User: A phenylalanine on a helix of bacterial glutaredoxin arsenate reductase meets both helices of my 67-residue minibinder. What surrounds it?

Target: MIKVLFVCVHNSARSQMAEAFLNDLGKDYFIAESAGLEPGTINPLIVKVMAEVGYDLSQNTTNSVFDYFKEGRLYSIIVKVCDLENGQRCPIFPLAMNVLDWTFEDPADFTGTEEEQLEQARHLRYKIRENVIDLINTYKDSI

Starting binder: NLVHLFSKKEIRRFMREFREFTRDDLRELYERRKRQGASEKELQAVIKEFRQIMKEFYEVEERYLQQ

Modelled complex:
């Protein structure tokens, strides 16, 4: 099984969605975890939009990159998820064979009405799912 | 178990890079909380946490180098 860590700043949205998708869609080849630099709480917008497509994230907690490292966790693939176009600092994690960089908006920066923010979250969900599928197809045979 | 795929030189390099990144991140956190009006007690807690994290990172590195 290929171990993957999705790391973002808060571990409250983007990395949580990616983890859920990879553990479901890639379950035959991958085990995914996620963590953040400054762990927050699960974002209610993403709980709603993930429930629409069959994932219950309502009970998820956020995790610290530093705690995972101190526990001695190691990963074949690290996926750094940040908003590089907004100058967001991208986390790192040591001793990975492959490091991927994914640029996605931070849902904490969404604006507008609740429905407008939900549409932004659905678009983000779609883009993350597409990247997860691409990751699966790229690495599933790299045992 | 992935540690065996890296030389001791590579392990030391990765660990140094991660410690440097972590130091910079915690410095930014400290400064941000200071700008936001954090008390001296709260700021000292950030420093104490930083020292503990660095100690633990060196312990992890030592463990990896002794494989």

Model: All structures and binding effects here are computed, and none is measured. That residue is target Phe69, part of a nonpolar surface with Val65, Phe66, Ile92, Pro94 and Leu95. The binder's first helix covers this surface with Phe14, Met15, Phe18 and Phe21, and its second adds Phe57, Val60 and Tyr64. Its N-terminal loop reaches target Leu74 and Met97. The site's charges are target Glu38, Lys70 and Arg89.

User: What does p.Asp24Glu, in the binder's first helix, do?

Model: It leaves predicted binding about the same, so the starting design remains the current lead. Aspartate and glutamate both only graze target Arg89, and the extra methylene adds no appreciable contact.

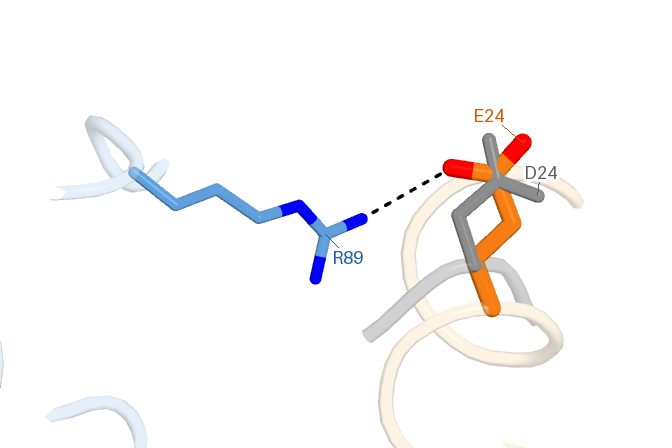
The p.Asp24Glu change beside target Arg89, with the old side chain gray, the new one orange and target residues blue. These views use one predicted model apiece and draw its polar contacts as dashes; the text follows the consensus of the predictions, so the two can differ.

User: How about p.Glu17Asp with p.Arg32Ile, in the same helix?

Model: The pair is predicted to impair binding. Binder Glu17 only brushes target Ile92, whereas Arg32 forms a salt bridge with target Glu38. Isoleucine cannot supply that charge, a plausible cause, but the variant has no reliable placement and neither change is tested alone.

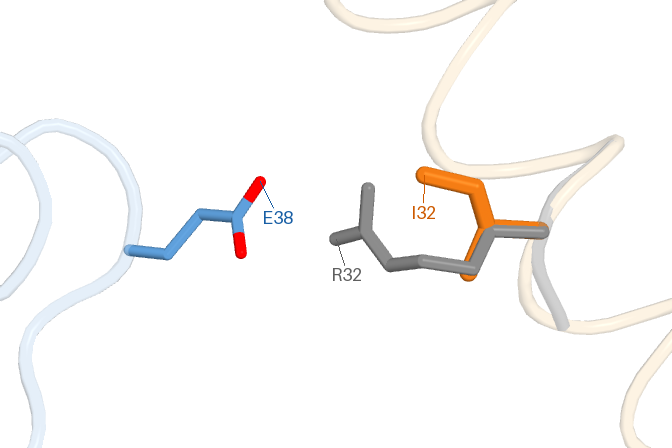
The p.Arg32Ile change near target Glu38, with the variant overlaid on the earlier design's pose.

User: And p.Phe6Trp, in the N-terminal loop?

Model: The calculation disfavors it. Binder Phe6 rests against target Leu95 and Met97. The larger indole may not fit there, though its position is uncertain.

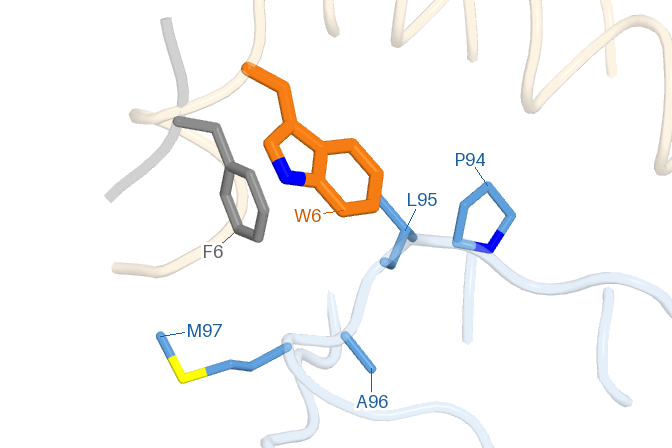
The p.Phe6Trp change with target Pro94, Leu95, Ala96 and Met97.

User: What happens with p.Asp25Gly, in the first helix?

Model: It is predicted to diminish binding. Binder Asp25 pairs with target Arg89 but also lies near the like charge of target Glu38. No dependable model of the variant complex emerges. Glycine would remove both attraction and repulsion, offer nothing for packing and perhaps loosen the helix.

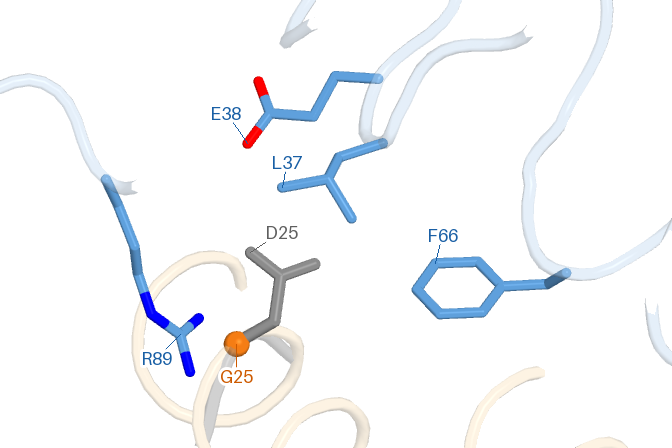
The p.Asp25Gly variant overlaid on the earlier pose, with target Leu37, Glu38, Phe66 and Arg89.

User: What about p.Phe14Asn plus p.Phe18Leu, also in that helix?

Model: Together they are predicted to impair binding. Binder Phe14 lies against target Leu95, while Phe18 nestles among target Val65, Phe66, Phe69, Ile92 and Pro94. Losing both rings probably leaves nonpolar surface uncovered, but the new contacts are unresolved and the blame cannot be divided.

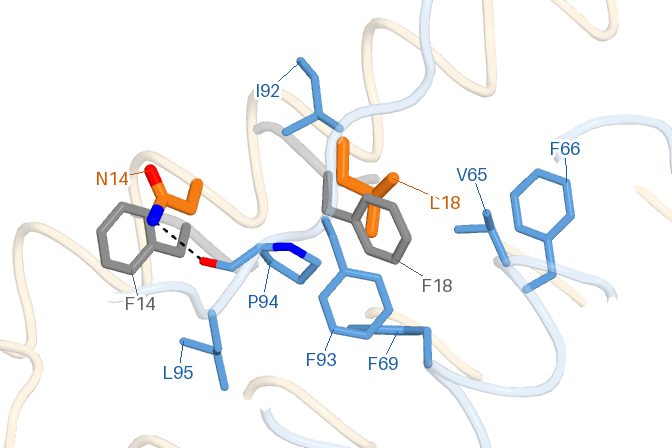
The p.Phe14Asn and p.Phe18Leu changes with target Phe66, Phe69, Ile92 and Leu95.

User: How does p.Glu56Asp, in the second helix, fare?

Model: This change is predicted to improve binding and enters the current lead. Either acid touches target Lys70 and forms a salt bridge with it, but binder Ile53 now also meets target Phe66. The shorter side chain may let the helix settle differently while keeping the charge pair.

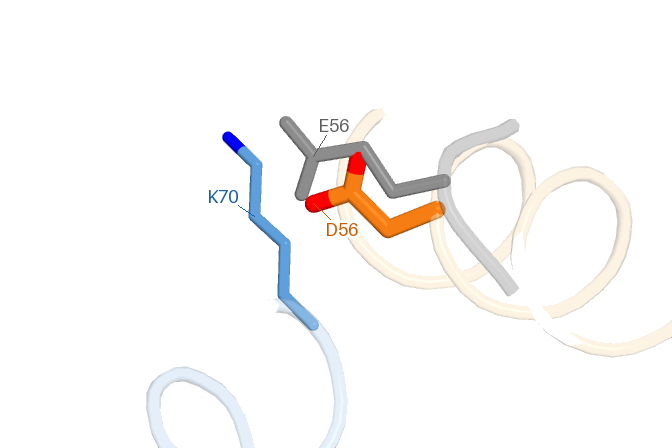
The p.Glu56Asp change beside target Lys70.

User: What comes of p.Phe18Val with p.Thr22Ser?

Model: The calculation strongly disfavors this trial. Binder Phe18 occupies the nonpolar center, and Thr22, a helical turn away, touches target Phe66. Both replacements remove carbon that could cover that ring, although the variant cannot be placed with any certainty and the two effects are not separated here.

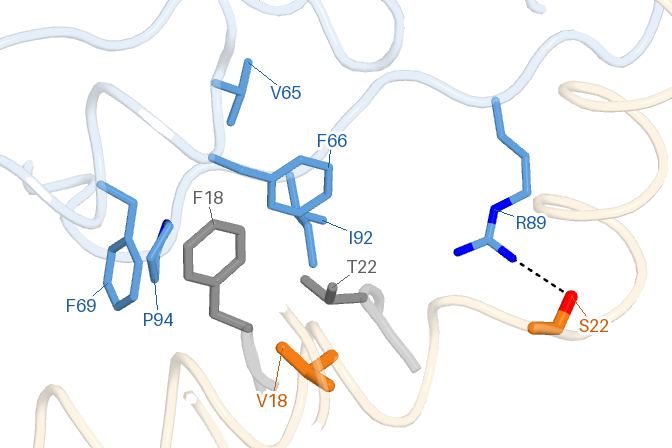
The p.Phe18Val and p.Thr22Ser changes with target Val65, Phe66, Phe69 and Ile92.

User: And p.Val3Tyr, in the loop?

Model: It is predicted to diminish binding sharply. Binder Val3 makes a compact nonpolar contact with target Leu74. A long phenolic side chain may be hard to accommodate there, but there is no trustworthy structure to confirm it.

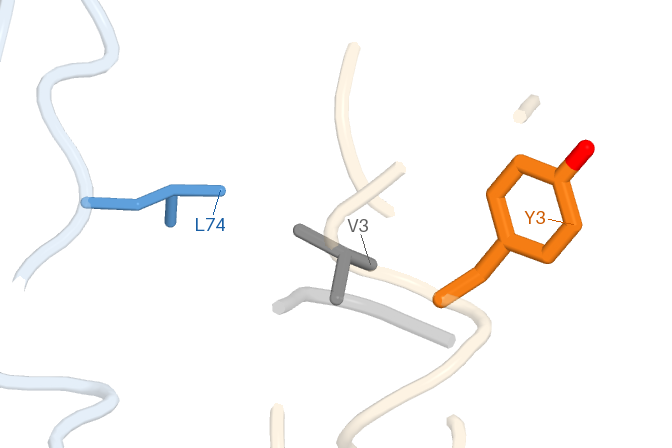
The p.Val3Tyr change beside target Leu74.

User: What does p.Met15Trp do in the first helix?

Model: Tryptophan is predicted to impair binding severely. In the current lead, binder Met15 touches target Phe69 and Leu95. The variant's arrangement is unclear, but a rigid double ring probably cannot follow the contours that a flexible methionine can.

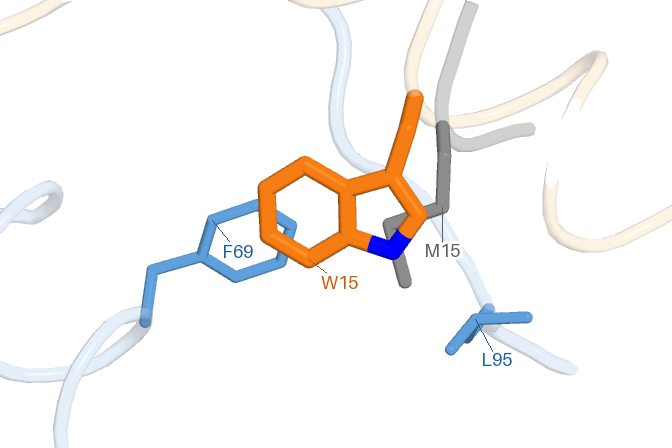
The p.Met15Trp change with target Phe69 and Leu95.

User: What about p.Phe18Val alone?

Model: It is strongly disfavored by the calculation, even with binder Thr22 intact. Valine's contacts cannot be assigned, but it seems too short to reach from target Phe66 and Phe69 across to Ile92 and Pro94, as phenylalanine does.

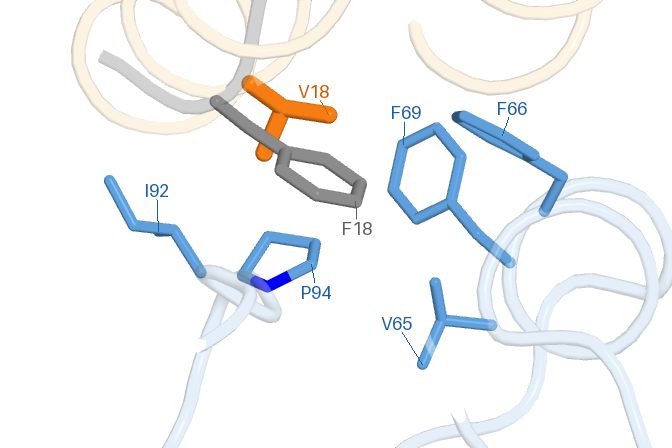
The p.Phe18Val change among target Val65, Phe66, Phe69, Ile92 and Pro94.

User: And p.Met15Phe?

Model: It is predicted to diminish binding, and the complex is not modelled reliably. As with tryptophan, a stiff ring may suit the space by target Phe69 and Leu95 less well than methionine's slender chain.

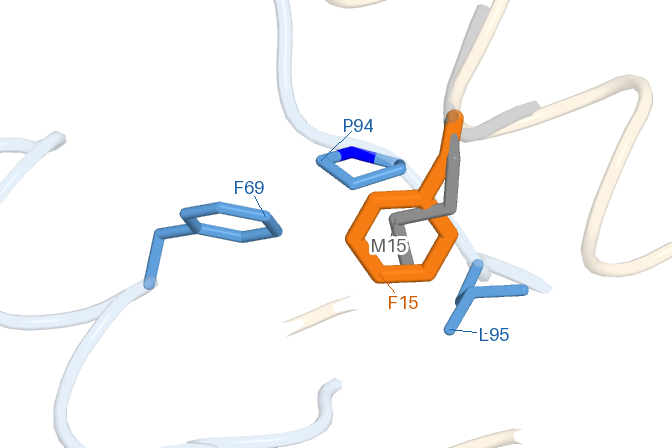
The p.Met15Phe change with target Phe69, Pro94 and Leu95.

User: How do p.Ile11Ala and p.Asp25Glu, both in the first helix, fare together?

Model: They are predicted to impair binding greatly. Binder Ile11 just skims target Leu95. In the current lead, binder Asp25 sits near target Glu38 without its earlier salt bridge, and glutamate keeps that unwelcome charge. With the new geometry undetermined, these contacts explain neither the size of the loss nor which change causes it.

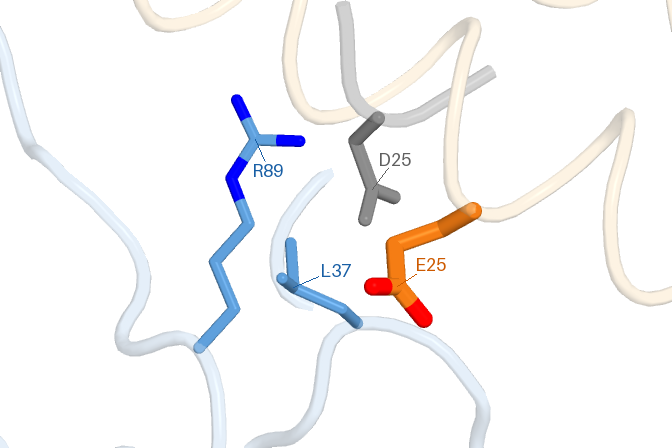
The p.Asp25Glu change with target Leu37 and Arg89.

User: What does p.Phe18Ile give?

Model: The calculation heavily disfavors it and finds no convincing placement. Isoleucine is hydrophobic, but its branched shape presumably cannot replace a broad, flat ring between the target's helix and its Ile92 loop.

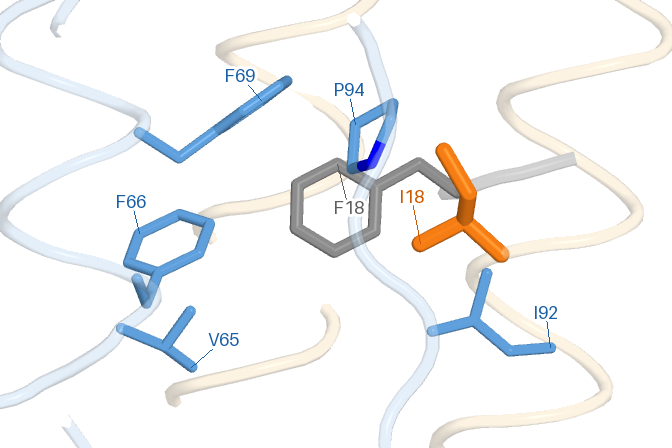
The p.Phe18Ile change among target Val65, Phe66, Phe69, Ile92 and Pro94.

User: And p.Phe18Trp?

Model: This too is predicted to diminish binding greatly, with the new contacts unknown. Tryptophan stays aromatic but may overfill the space bounded by target Phe69 and Pro94. Since smaller side chains also fare badly, the site appears selective for phenylalanine's size and shape.

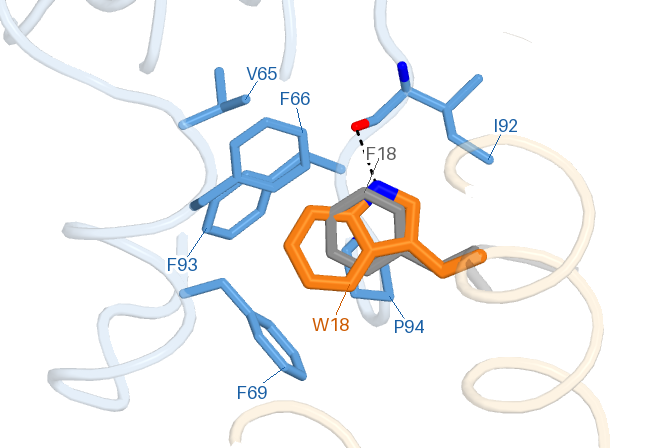
The p.Phe18Trp change among target Phe66, Phe69, Ile92, Phe93 and Pro94.

User: What happens with p.Asp25Phe?

Model: It is predicted to boost binding greatly and joins p.Glu56Asp in the current lead. An acid close to target Glu38 gives way to a ring lying against target Leu37, Glu38 and Phe66, while binder Glu28 gains a salt bridge with target Arg89. Glycine also removes the charge yet is disfavored, albeit in the starting design, so filling the space probably matters beyond relieving repulsion.

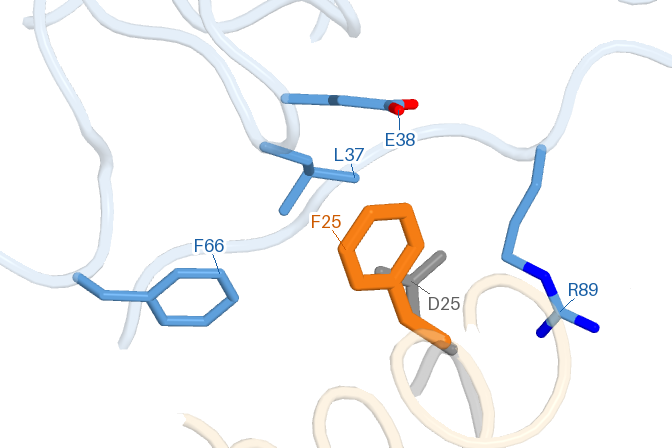
The p.Asp25Phe change with target Leu37, Glu38, Phe66 and Arg89.

User: How about p.Val3Pro?

Model: Predicted binding is essentially unchanged, and the current lead keeps valine. Proline preserves the contact with target Leu74. Set beside the tyrosine result, this suggests that a compact nonpolar residue suits the position.

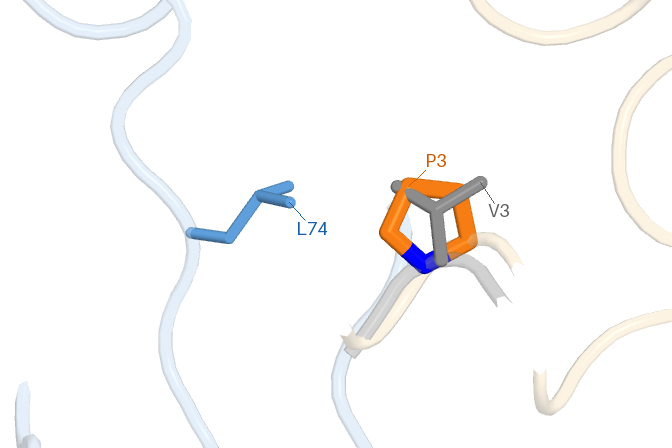
The p.Val3Pro change beside target Leu74.

User: And p.Phe57Ile, in the second helix?

Model: The calculation favors it, so it is carried forward. Binder Phe57 touches target Phe66 and Phe69, whereas isoleucine touches only Phe69. Meanwhile binder Met15 gains a contact with target Pro94. Less bulk here may let neighboring side chains sit better against the target.

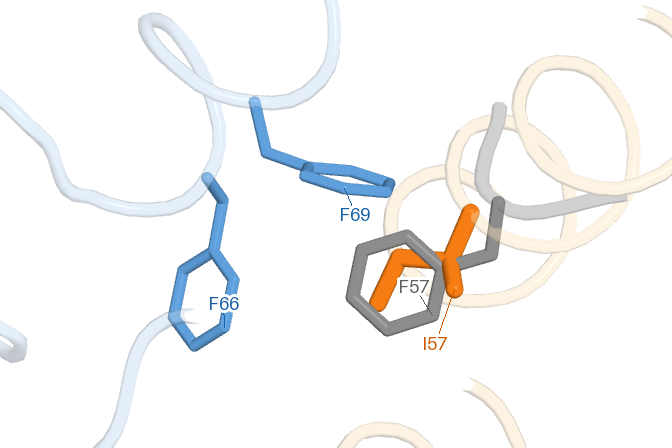
The p.Phe57Ile change with target Phe66 and Phe69.

User: What does p.Met15Phe do in this background?

Model: Here it is predicted to impair binding severely. The ring keeps methionine's contact with target Phe69 but trades Pro94 for Leu95. Elsewhere, binder Val3 loses target Leu74, binder Phe18 loses target Val65, and binder Val60 loses target Lys70. Such scattered losses suggest that the ring acts as a wedge, shifting the whole binder.

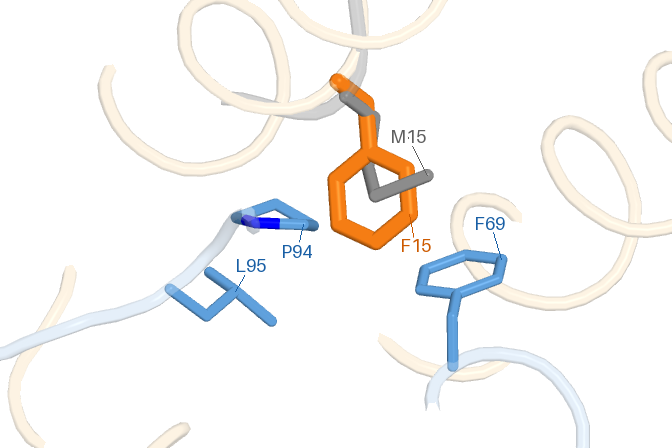
The p.Met15Phe change beside target Phe69, Pro94 and Leu95.

User: What about p.Phe14Gln with p.Asp56Asn?

Model: The pair is predicted to improve binding, and both changes enter the current lead. Binder Gln14 still lies against target Leu95 and adds a hydrogen bond to its backbone, which a phenyl ring cannot make. Binder Asn56 stays against target Lys70 but gives up the salt bridge. The new hydrogen bond may outweigh that loss, although neither change is isolated.

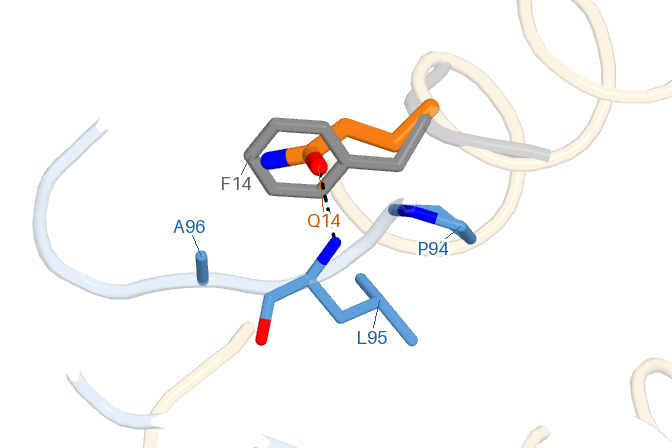
The p.Phe14Gln change with target Pro94, Leu95 and Ala96.

User: Which design ranks best overall?

Model: The one carrying p.Phe14Gln, p.Asp25Phe, p.Glu56Asn and p.Phe57Ile relative to the start. Together these are predicted to improve binding greatly, and the interface is modelled with confidence.

Its sequence: NLVHLFSKKEIRRQMREFREFTRDFLRELYERRKRQGASEKELQAVIKEFRQIMKNIYEVEERYLQQ

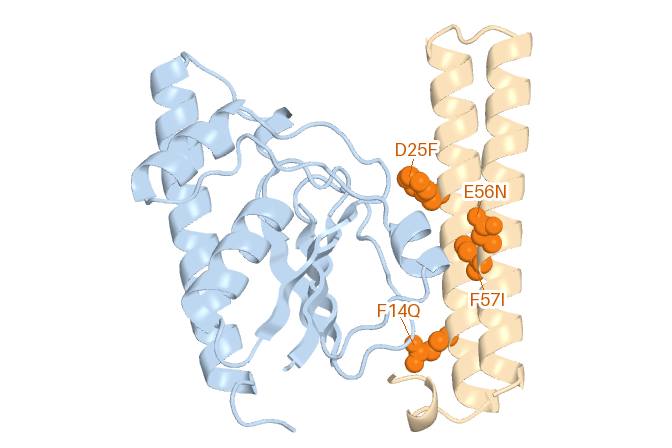
The whole final complex, with the target pale blue, the binder pale orange and side chains differing from the start as orange spheres.

User: So what does this target want from a binder?

Model: The predictions favor closely fitted nonpolar coverage of target Phe66, Phe69 and the loop around Ile92. Binder Phe18 belongs at the center, with Phe21 along that loop and Phe25 reaching target Leu37. Beside target Phe69, they favor leaner side chains: flexible methionine at binder position 15 and isoleucine at 57. In the binder's loop, they favor valine or proline at 3 and phenylalanine at 6.

Around this core, the best model pairs binder Glu28 with target Arg89, binder Arg32 with target Glu38, and binder Gln14 with the backbone of target Leu95. A short polar residue suits binder position 56, and it need not be charged, at least alongside Gln14.

The predictions argue against shrinking or enlarging binder Phe18, placing rings at 15, using tyrosine at 3 or tryptophan at 6, and leaving an acid or glycine at 25.